# Designing a minibinder against a Trm112p-like protein

The target was a Trm112p-like protein from Planctomycetota.

Target sequence: MSQDDLLALIQCPITQQKLVYADQTLIEEINQRIEQNDVRDQQDQRVQAPLEGGLVSADGKFLYAIRGGIPTLVADRAIALVA

Starting binder sequence: NQAQQKIKKIIKFIFIILRRAARYAREIRREIKAAEARPPGPPPRRELRRLRREAREAVRSTNQLLLFLFRNMRKLILEEAQQQ

A model of the two together, with the target as the first chain:
């Protein structure tokens, strides 16, 4: 099952835009910040678990965690990538 | 037709997501059991709270993804009905 098949069926829950998989470099950067307790979601809750991967909105503004192979497509859990 | 092909793909993804969710839940349960087997103290209690939270969030994430896929399938069904 290809990544493109899943991406065609889902959308960013905030912007309705297409999603792409996050680069490994971005995931590693976010995970370092999670370790330092520097990451908060859209409900201002601290992100405490490391990311296995992520989906990024086409405009690059929001990241959605993938854990256990399951994307967290929930607006409240989105991680803003731009201040 | 094209709508029916997309509906078949969505059904396949639903089963895949359900299988992944079951596997992930088993993995979290194993970690909870391991933490519960340790002597009581701050590290096991903190880890148990984190793991239980992670389990709840995994269920929520699974439900939201399935809802997203069901809504897309409903749209395709309605679009096909209107073309008749």
């Amino acid at each position: 099952m290809s990544q493109d098949d899943l991406l065609a069926l889902i959308q960013c829950p905030i912007t309705q835009q297409k999603l792409v998989y996050a680069d490994q470099t971005l995931i590693e950067e976010i995970n370092q910040r999670i370790e330092q307790n520097d990451v908060r979601d859209q409900q201002d809750q601290r992100v405490q678990a490391p990311l296995e991967g992520g989906l990024v909105s086409a405009d690059g503004k929001f990241l959605y965690a993938i854990r256990g192979g399951i994307p967290t497509l929930v607006a409240d859990r989105a991680i803003a990538l731009v201040a | 037709n094209q709508a029916q092909q997309k509906i078949k793909k969505i059904i396949k993804f639903i089963f895949i997501i359900l299988r992944r969710a079951a596997r992930y839940a088993r993995e979290i349960r194993r970690e909870i059991k391991a933490a519960e087997a340790r002597p009581p103290g701050p590290p096991p209690r903190r880890e148990l709270r984190r793991l239980r939270r992670e389990a709840r969030e995994a269920v929520r994430s699974t439900n939201q993804l399935l809802l997203f896929l069901f809504r897309n399938m409903r749209k395709l069904i309605l679009e096909e009905a209107q073309q008749q």

All structures and binding changes described here were computed, not measured.

## 1. F70->A

In a word, the prediction for F70->A was neutral. This position on the binder's second helix made no steady target contact with either side chain, which probably made the ring dispensable for recognition. The starting design remained the baseline.

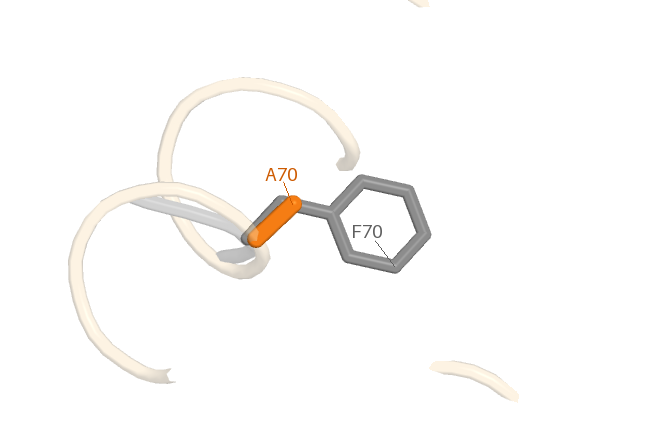
F70->A, with the old side chain gray and the new one orange; target residues, blue in the close-ups, are too distant to appear here. The close-ups each come from a single predicted structure, whose polar contacts are dashed; only those that persist from model to model count as bonds in the text.

## 2. E57->D

With E57->D in place, the binder was predicted to hold the target more tightly. The second-helix glutamate had only grazed target R77, whereas the shorter aspartate packed against it and formed a salt bridge, suggesting a better-placed charge.

Elsewhere, binder R20, R50 and R60 gained packing on target I70, Q48 and V74, respectively. Binder R53 and S61 lost hydrogen bonds to target Q48 and T72, and binder Q64 left target V74. This candidate became the baseline.

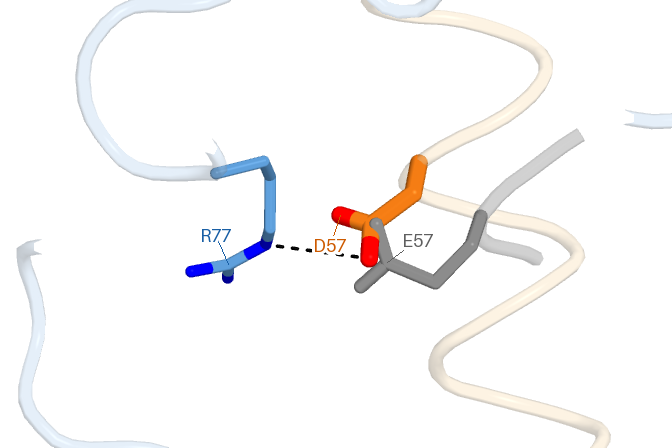
E57->D beside target R77.

## 3. R53->Q

Introducing R53->Q left predicted binding steady. On the second helix, arginine had brushed target Q45 and Q48, while glutamine brushed Q45 and R77. Trading such marginal contacts apparently mattered little, and the baseline stood.

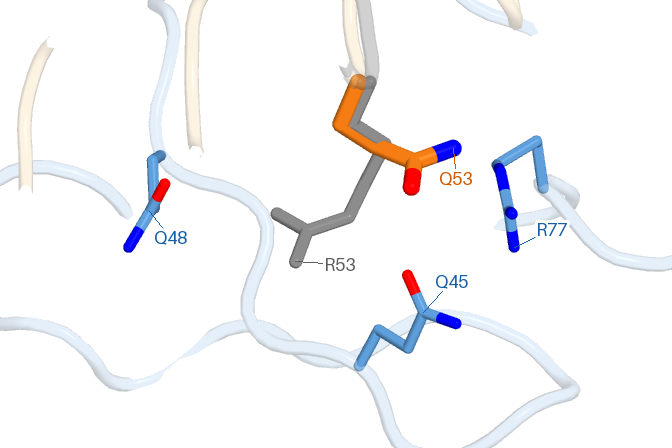
R53->Q with target Q45, Q48 and R77.

## 4. F68->D

Against the target, F68->D was predicted to perform worse than the baseline. The second-helix phenylalanine had packed on target I10, Q11 and L73. Aspartate barely reached L73, which also lost its packing with binder Q64. A short, charged side chain seemed a poor cover for this largely nonpolar patch, and the swap was dropped.

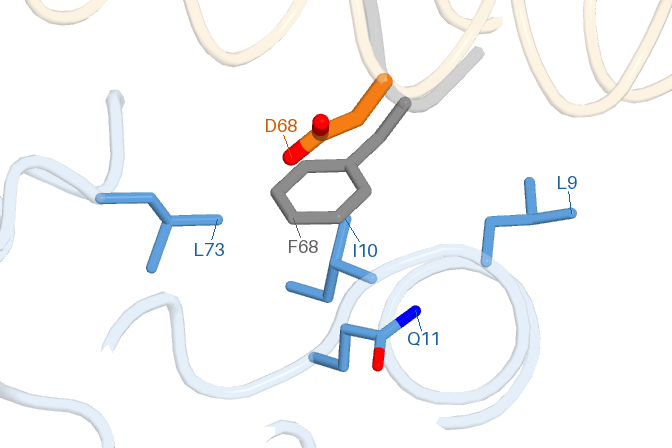
F68->D with target L9, I10, Q11 and L73.

## 5. K9->R + I10->F + A21->L + N72->T

The computed verdict on K9->R + I10->F + A21->L + N72->T was much worse. On the binder's first helix, R9 preserved the salt bridge to target D5, F10 still packed on target L9, and L21 turned a glancing contact with target I70 into packing.

On the second helix, T72 lost asparagine's hydrogen bond to the backbone of target L9 and most of its packing there. That loss or the bulkier F10 might have been costly, but no swap was isolated. None was kept.

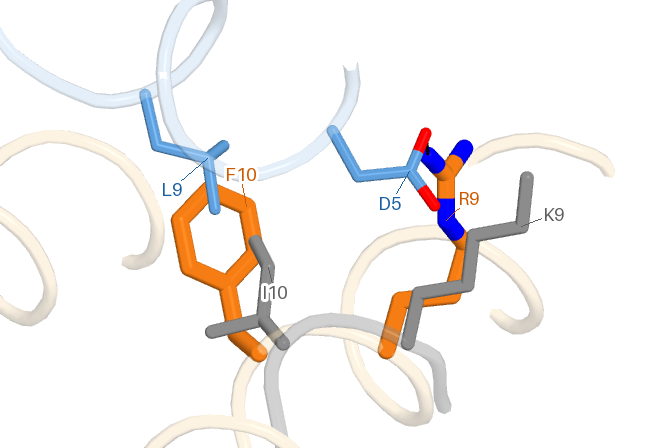
I10->F and K9->R with target D5 and L9.

## 6. I10->A

Once I10->A was made, the modelled binder held the target far more loosely. The first-helix isoleucine had rested on target L9, which alanine hardly reached. New packing of binder K9 on target D5 and binder L65 on target L73 did not compensate. The hydrophobic contact with L9 therefore appeared important, and isoleucine stayed.

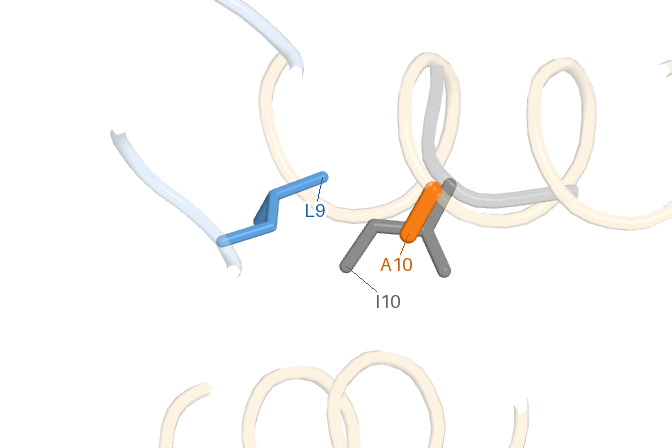
I10->A beside target L9.

## 7. Y24->R

Introducing Y24->R brought essentially no change in predicted binding. The first-helix tyrosine had lain against target R67 and G68, while arginine only skimmed R67. That packing seemed to contribute little, and the baseline was retained.

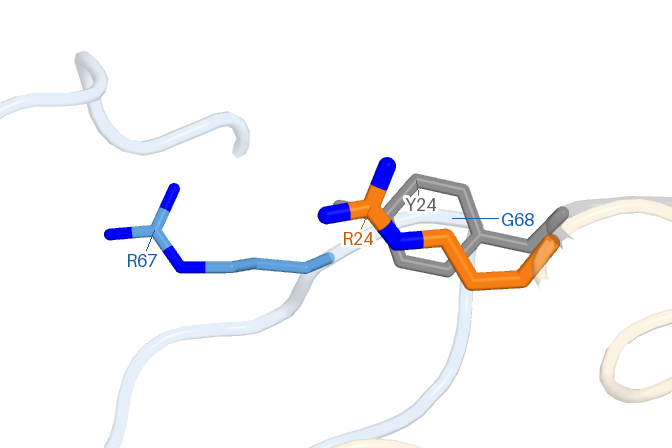
Y24->R with target R67 and G68.

## 8. I10->V + F13->H + I16->T + F68->T

The candidate I10->V + F13->H + I16->T + F68->T fell short of the baseline in predicted binding. On the binder's first helix, V10 scarcely met target L9, H13 kept phenylalanine's packing on target M1, D5 and L6 but lost L9, and T16 added a faint touch on target M1.

On the second helix, T68 held target I10 but gave up Q11 and L73, and binder Q64 also left L73. Thinner nonpolar coverage was a plausible shared cause. The set was discarded.

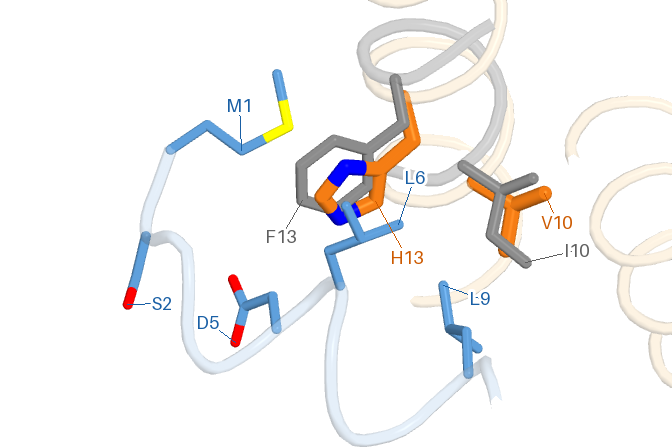
F13->H and I10->V with target M1, S2, D5, L6 and L9.

## 9. Y24->F + R53->E + F68->W + N72->K

Summed up briefly, the prediction for Y24->F + R53->E + F68->W + N72->K was far worse. Binder F24 preserved tyrosine's packing, binder E53 gained a salt bridge to target R77, and binder W68 added target P13 to phenylalanine's contacts.

Binder K72 still packed on target L9 but lost the backbone hydrogen bond, and binder Q64 came off target L73. The missing bond or tryptophan's bulk might have outweighed the gains, though the contacts did not settle the cause. The baseline was unchanged.

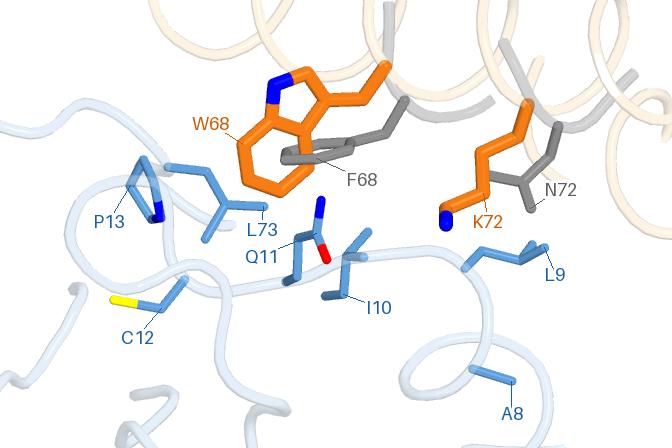
F68->W and N72->K with target A8, L9, I10, Q11, C12, P13 and L73.

## 10. I16->F + E36->R + R60->A + F68->Q

With I16->F + E36->R + R60->A + F68->Q in place, binding was expected to be much looser. The two first-helix positions made no steady target contact before or after. On the second helix, A60 lost arginine's salt bridge to target D76 and most of its packing on V74, although it removed a like charge near R77. Binder Q68 kept target I10 and hydrogen-bonded to the Q11 backbone, but lost L73.

Elsewhere, binder R53 engaged target D41 and R46, while binder R46 approached the like-charged target R46. Binder R20 lost its hydrogen bond to target G69, and binder N72 its packing on target L9. Blame could not be apportioned, and all four swaps were dropped.

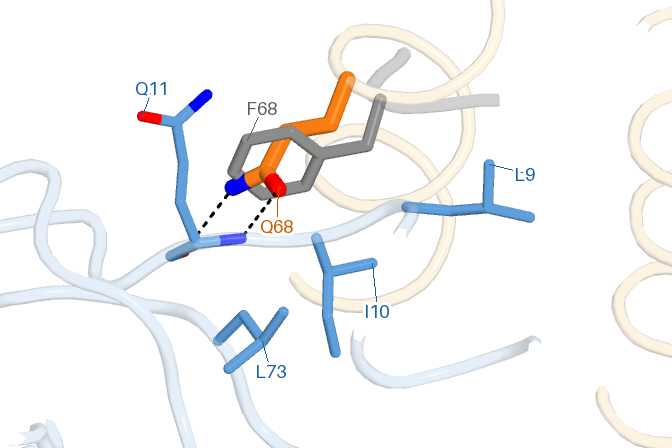
F68->Q with target L9, I10, Q11 and L73.

## 11. S61->A

Introducing S61->A gave tighter predicted binding. Both side chains packed on target T72 from the second helix, so the contacts alone did not explain the gain. Serine had already lost its hydrogen bond there, and alanine may have helped by removing an unsatisfied hydroxyl or stabilizing the helix. This candidate became the baseline.

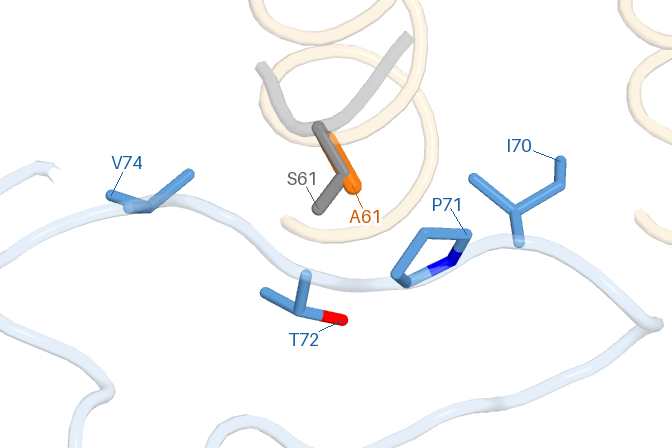
S61->A with target I70, P71, T72 and V74.

## 12. F13->L

Against the target, F13->L was modelled as on par with the baseline. The first-helix phenylalanine had packed on target M1 and L6, and leucine packed on M1 and D5. An aromatic ring seemed unnecessary here, but the swap was not taken up.

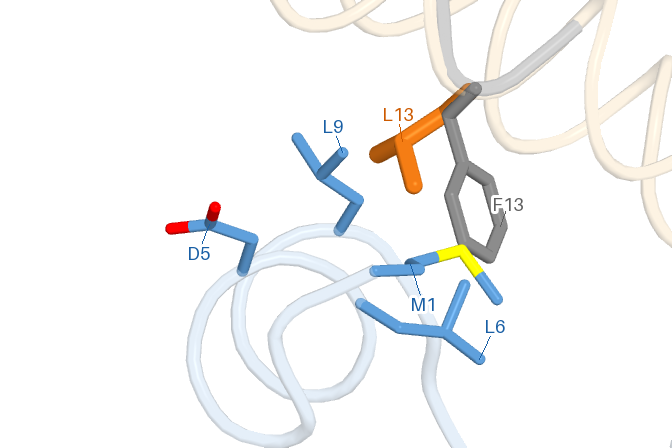
F13->L with target M1, D5, L6 and L9.

## 13. F13->L + I17->F + E54->Q + L65->I

One word covered the prediction for F13->L + I17->F + E54->Q + L65->I: better. On the binder's first helix, L13 only brushed target D5, L6 and L9. However, F17 packed on target L6, I70 and P71, where isoleucine had merely grazed I70. On the second helix, Q54 lost a faint contact with target A49, and I65 added target L73 to leucine's packing on P71.

Since F13->L alone had been neutral, broader hydrophobic packing at 17 and 65 was a likely explanation, though neither swap was tested alone. All four entered the baseline.

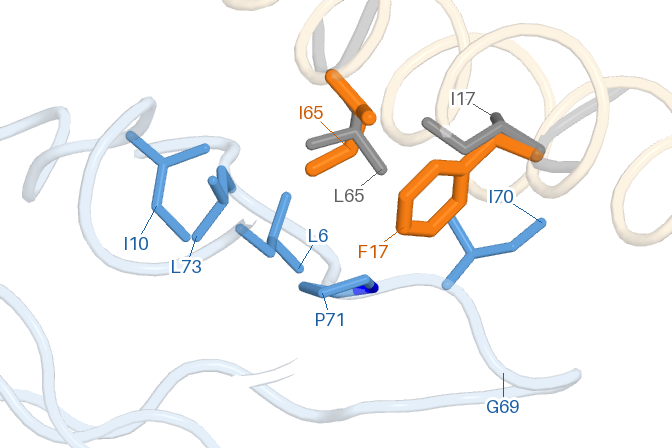
L65->I and I17->F with target L6, I10, G69, I70, P71 and L73.

## 14. F68->M

Once F68->M was made, the binder was predicted to bind much as before. Methionine lost target Q11 but kept I10 and L73, while binder I65 slipped off L73. Given the earlier result with aspartate, nonpolar reach appeared to matter more than aromaticity. The baseline kept phenylalanine.

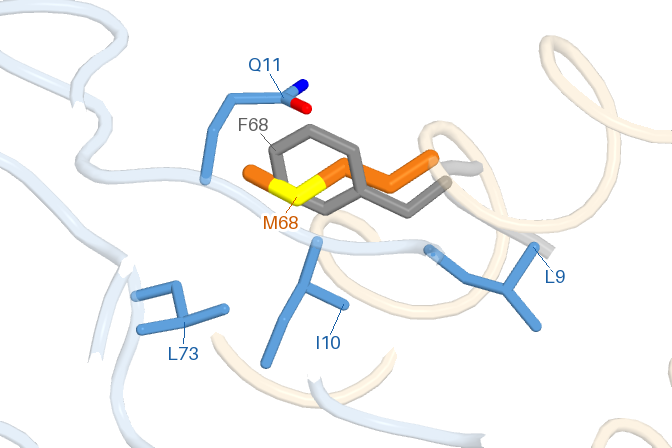
F68->M with target L9, I10, Q11 and L73.

## 15. R53->N

Introducing R53->N left computed binding about level. Arginine had just touched target Q45, and asparagine had no steady partner. As with glutamine, the result suggested a peripheral position, and the baseline stood.

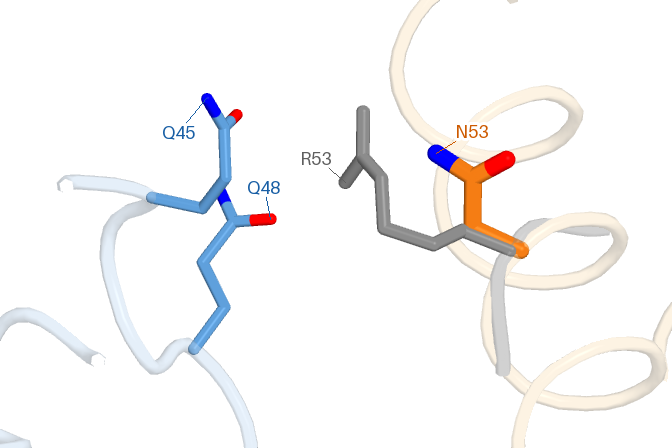
R53->N with target Q45 and Q48.

## 16. R20->L

Against the target, R20->L was predicted to match the baseline. Leucine preserved the first-helix arginine's packing on target G69 and I70 but could not replace its hydrogen bond to the G69 backbone. Either that bond was worth little or nonpolar contact offset its loss. Arginine was retained.

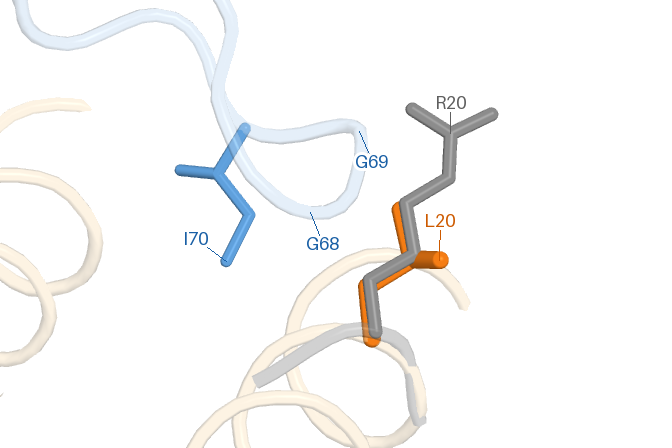
R20->L with target G68, G69 and I70.

## What the predictions favor

The best design was candidate 13, carrying F13->L + I17->F + E54->Q + E57->D + S61->A + L65->I. Its interface was modelled with confidence, and its predicted binding was far better than the starting design's.

Final binder sequence: NQAQQKIKKIIKLIFIFLRRAARYAREIRREIKAAEARPPGPPPRRELRRLRRQARDAVRATNQILLFLFRNMRKLILEEAQQQ

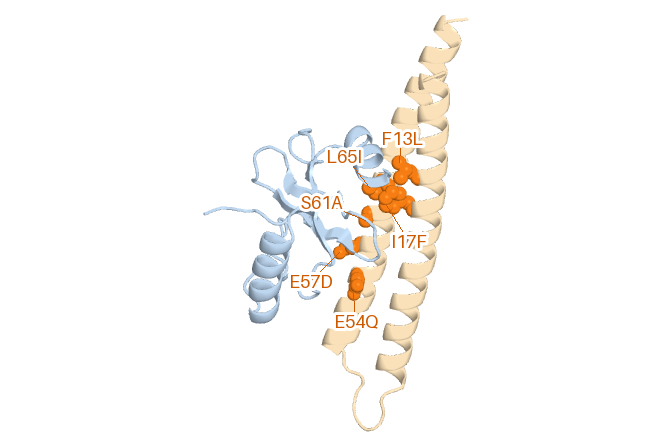
The final complex, with the target pale blue, the binder pale orange and side chains that differ from the start shown as orange spheres.

The predictions favored hydrophobic coverage of the target's L6–I10 stretch and I70–L73 loop. That meant isoleucine at binder 10 against target L9, and phenylalanine or methionine at binder 68 across target I10 and L73. Binder F17 and I65 extended this surface as part of a successful combination, and alanine was preferred to serine at binder 61, against target T72.

Among polar contacts, the clearest preference was aspartate at binder 57, paired with target R77. The best design also kept salt bridges from binder K9 and R60 to target D5 and D76, and the hydrogen bond from binder N72 to the target L9 backbone. Replacing R60 or N72 accompanied large predicted losses, though only within combinations.

Binder positions 13, 20, 24, 53 and 70 tolerated the single swaps tried. The changes the predictions most directly warned against were shrinking binder I10 to alanine and putting a short, charged side chain at binder 68.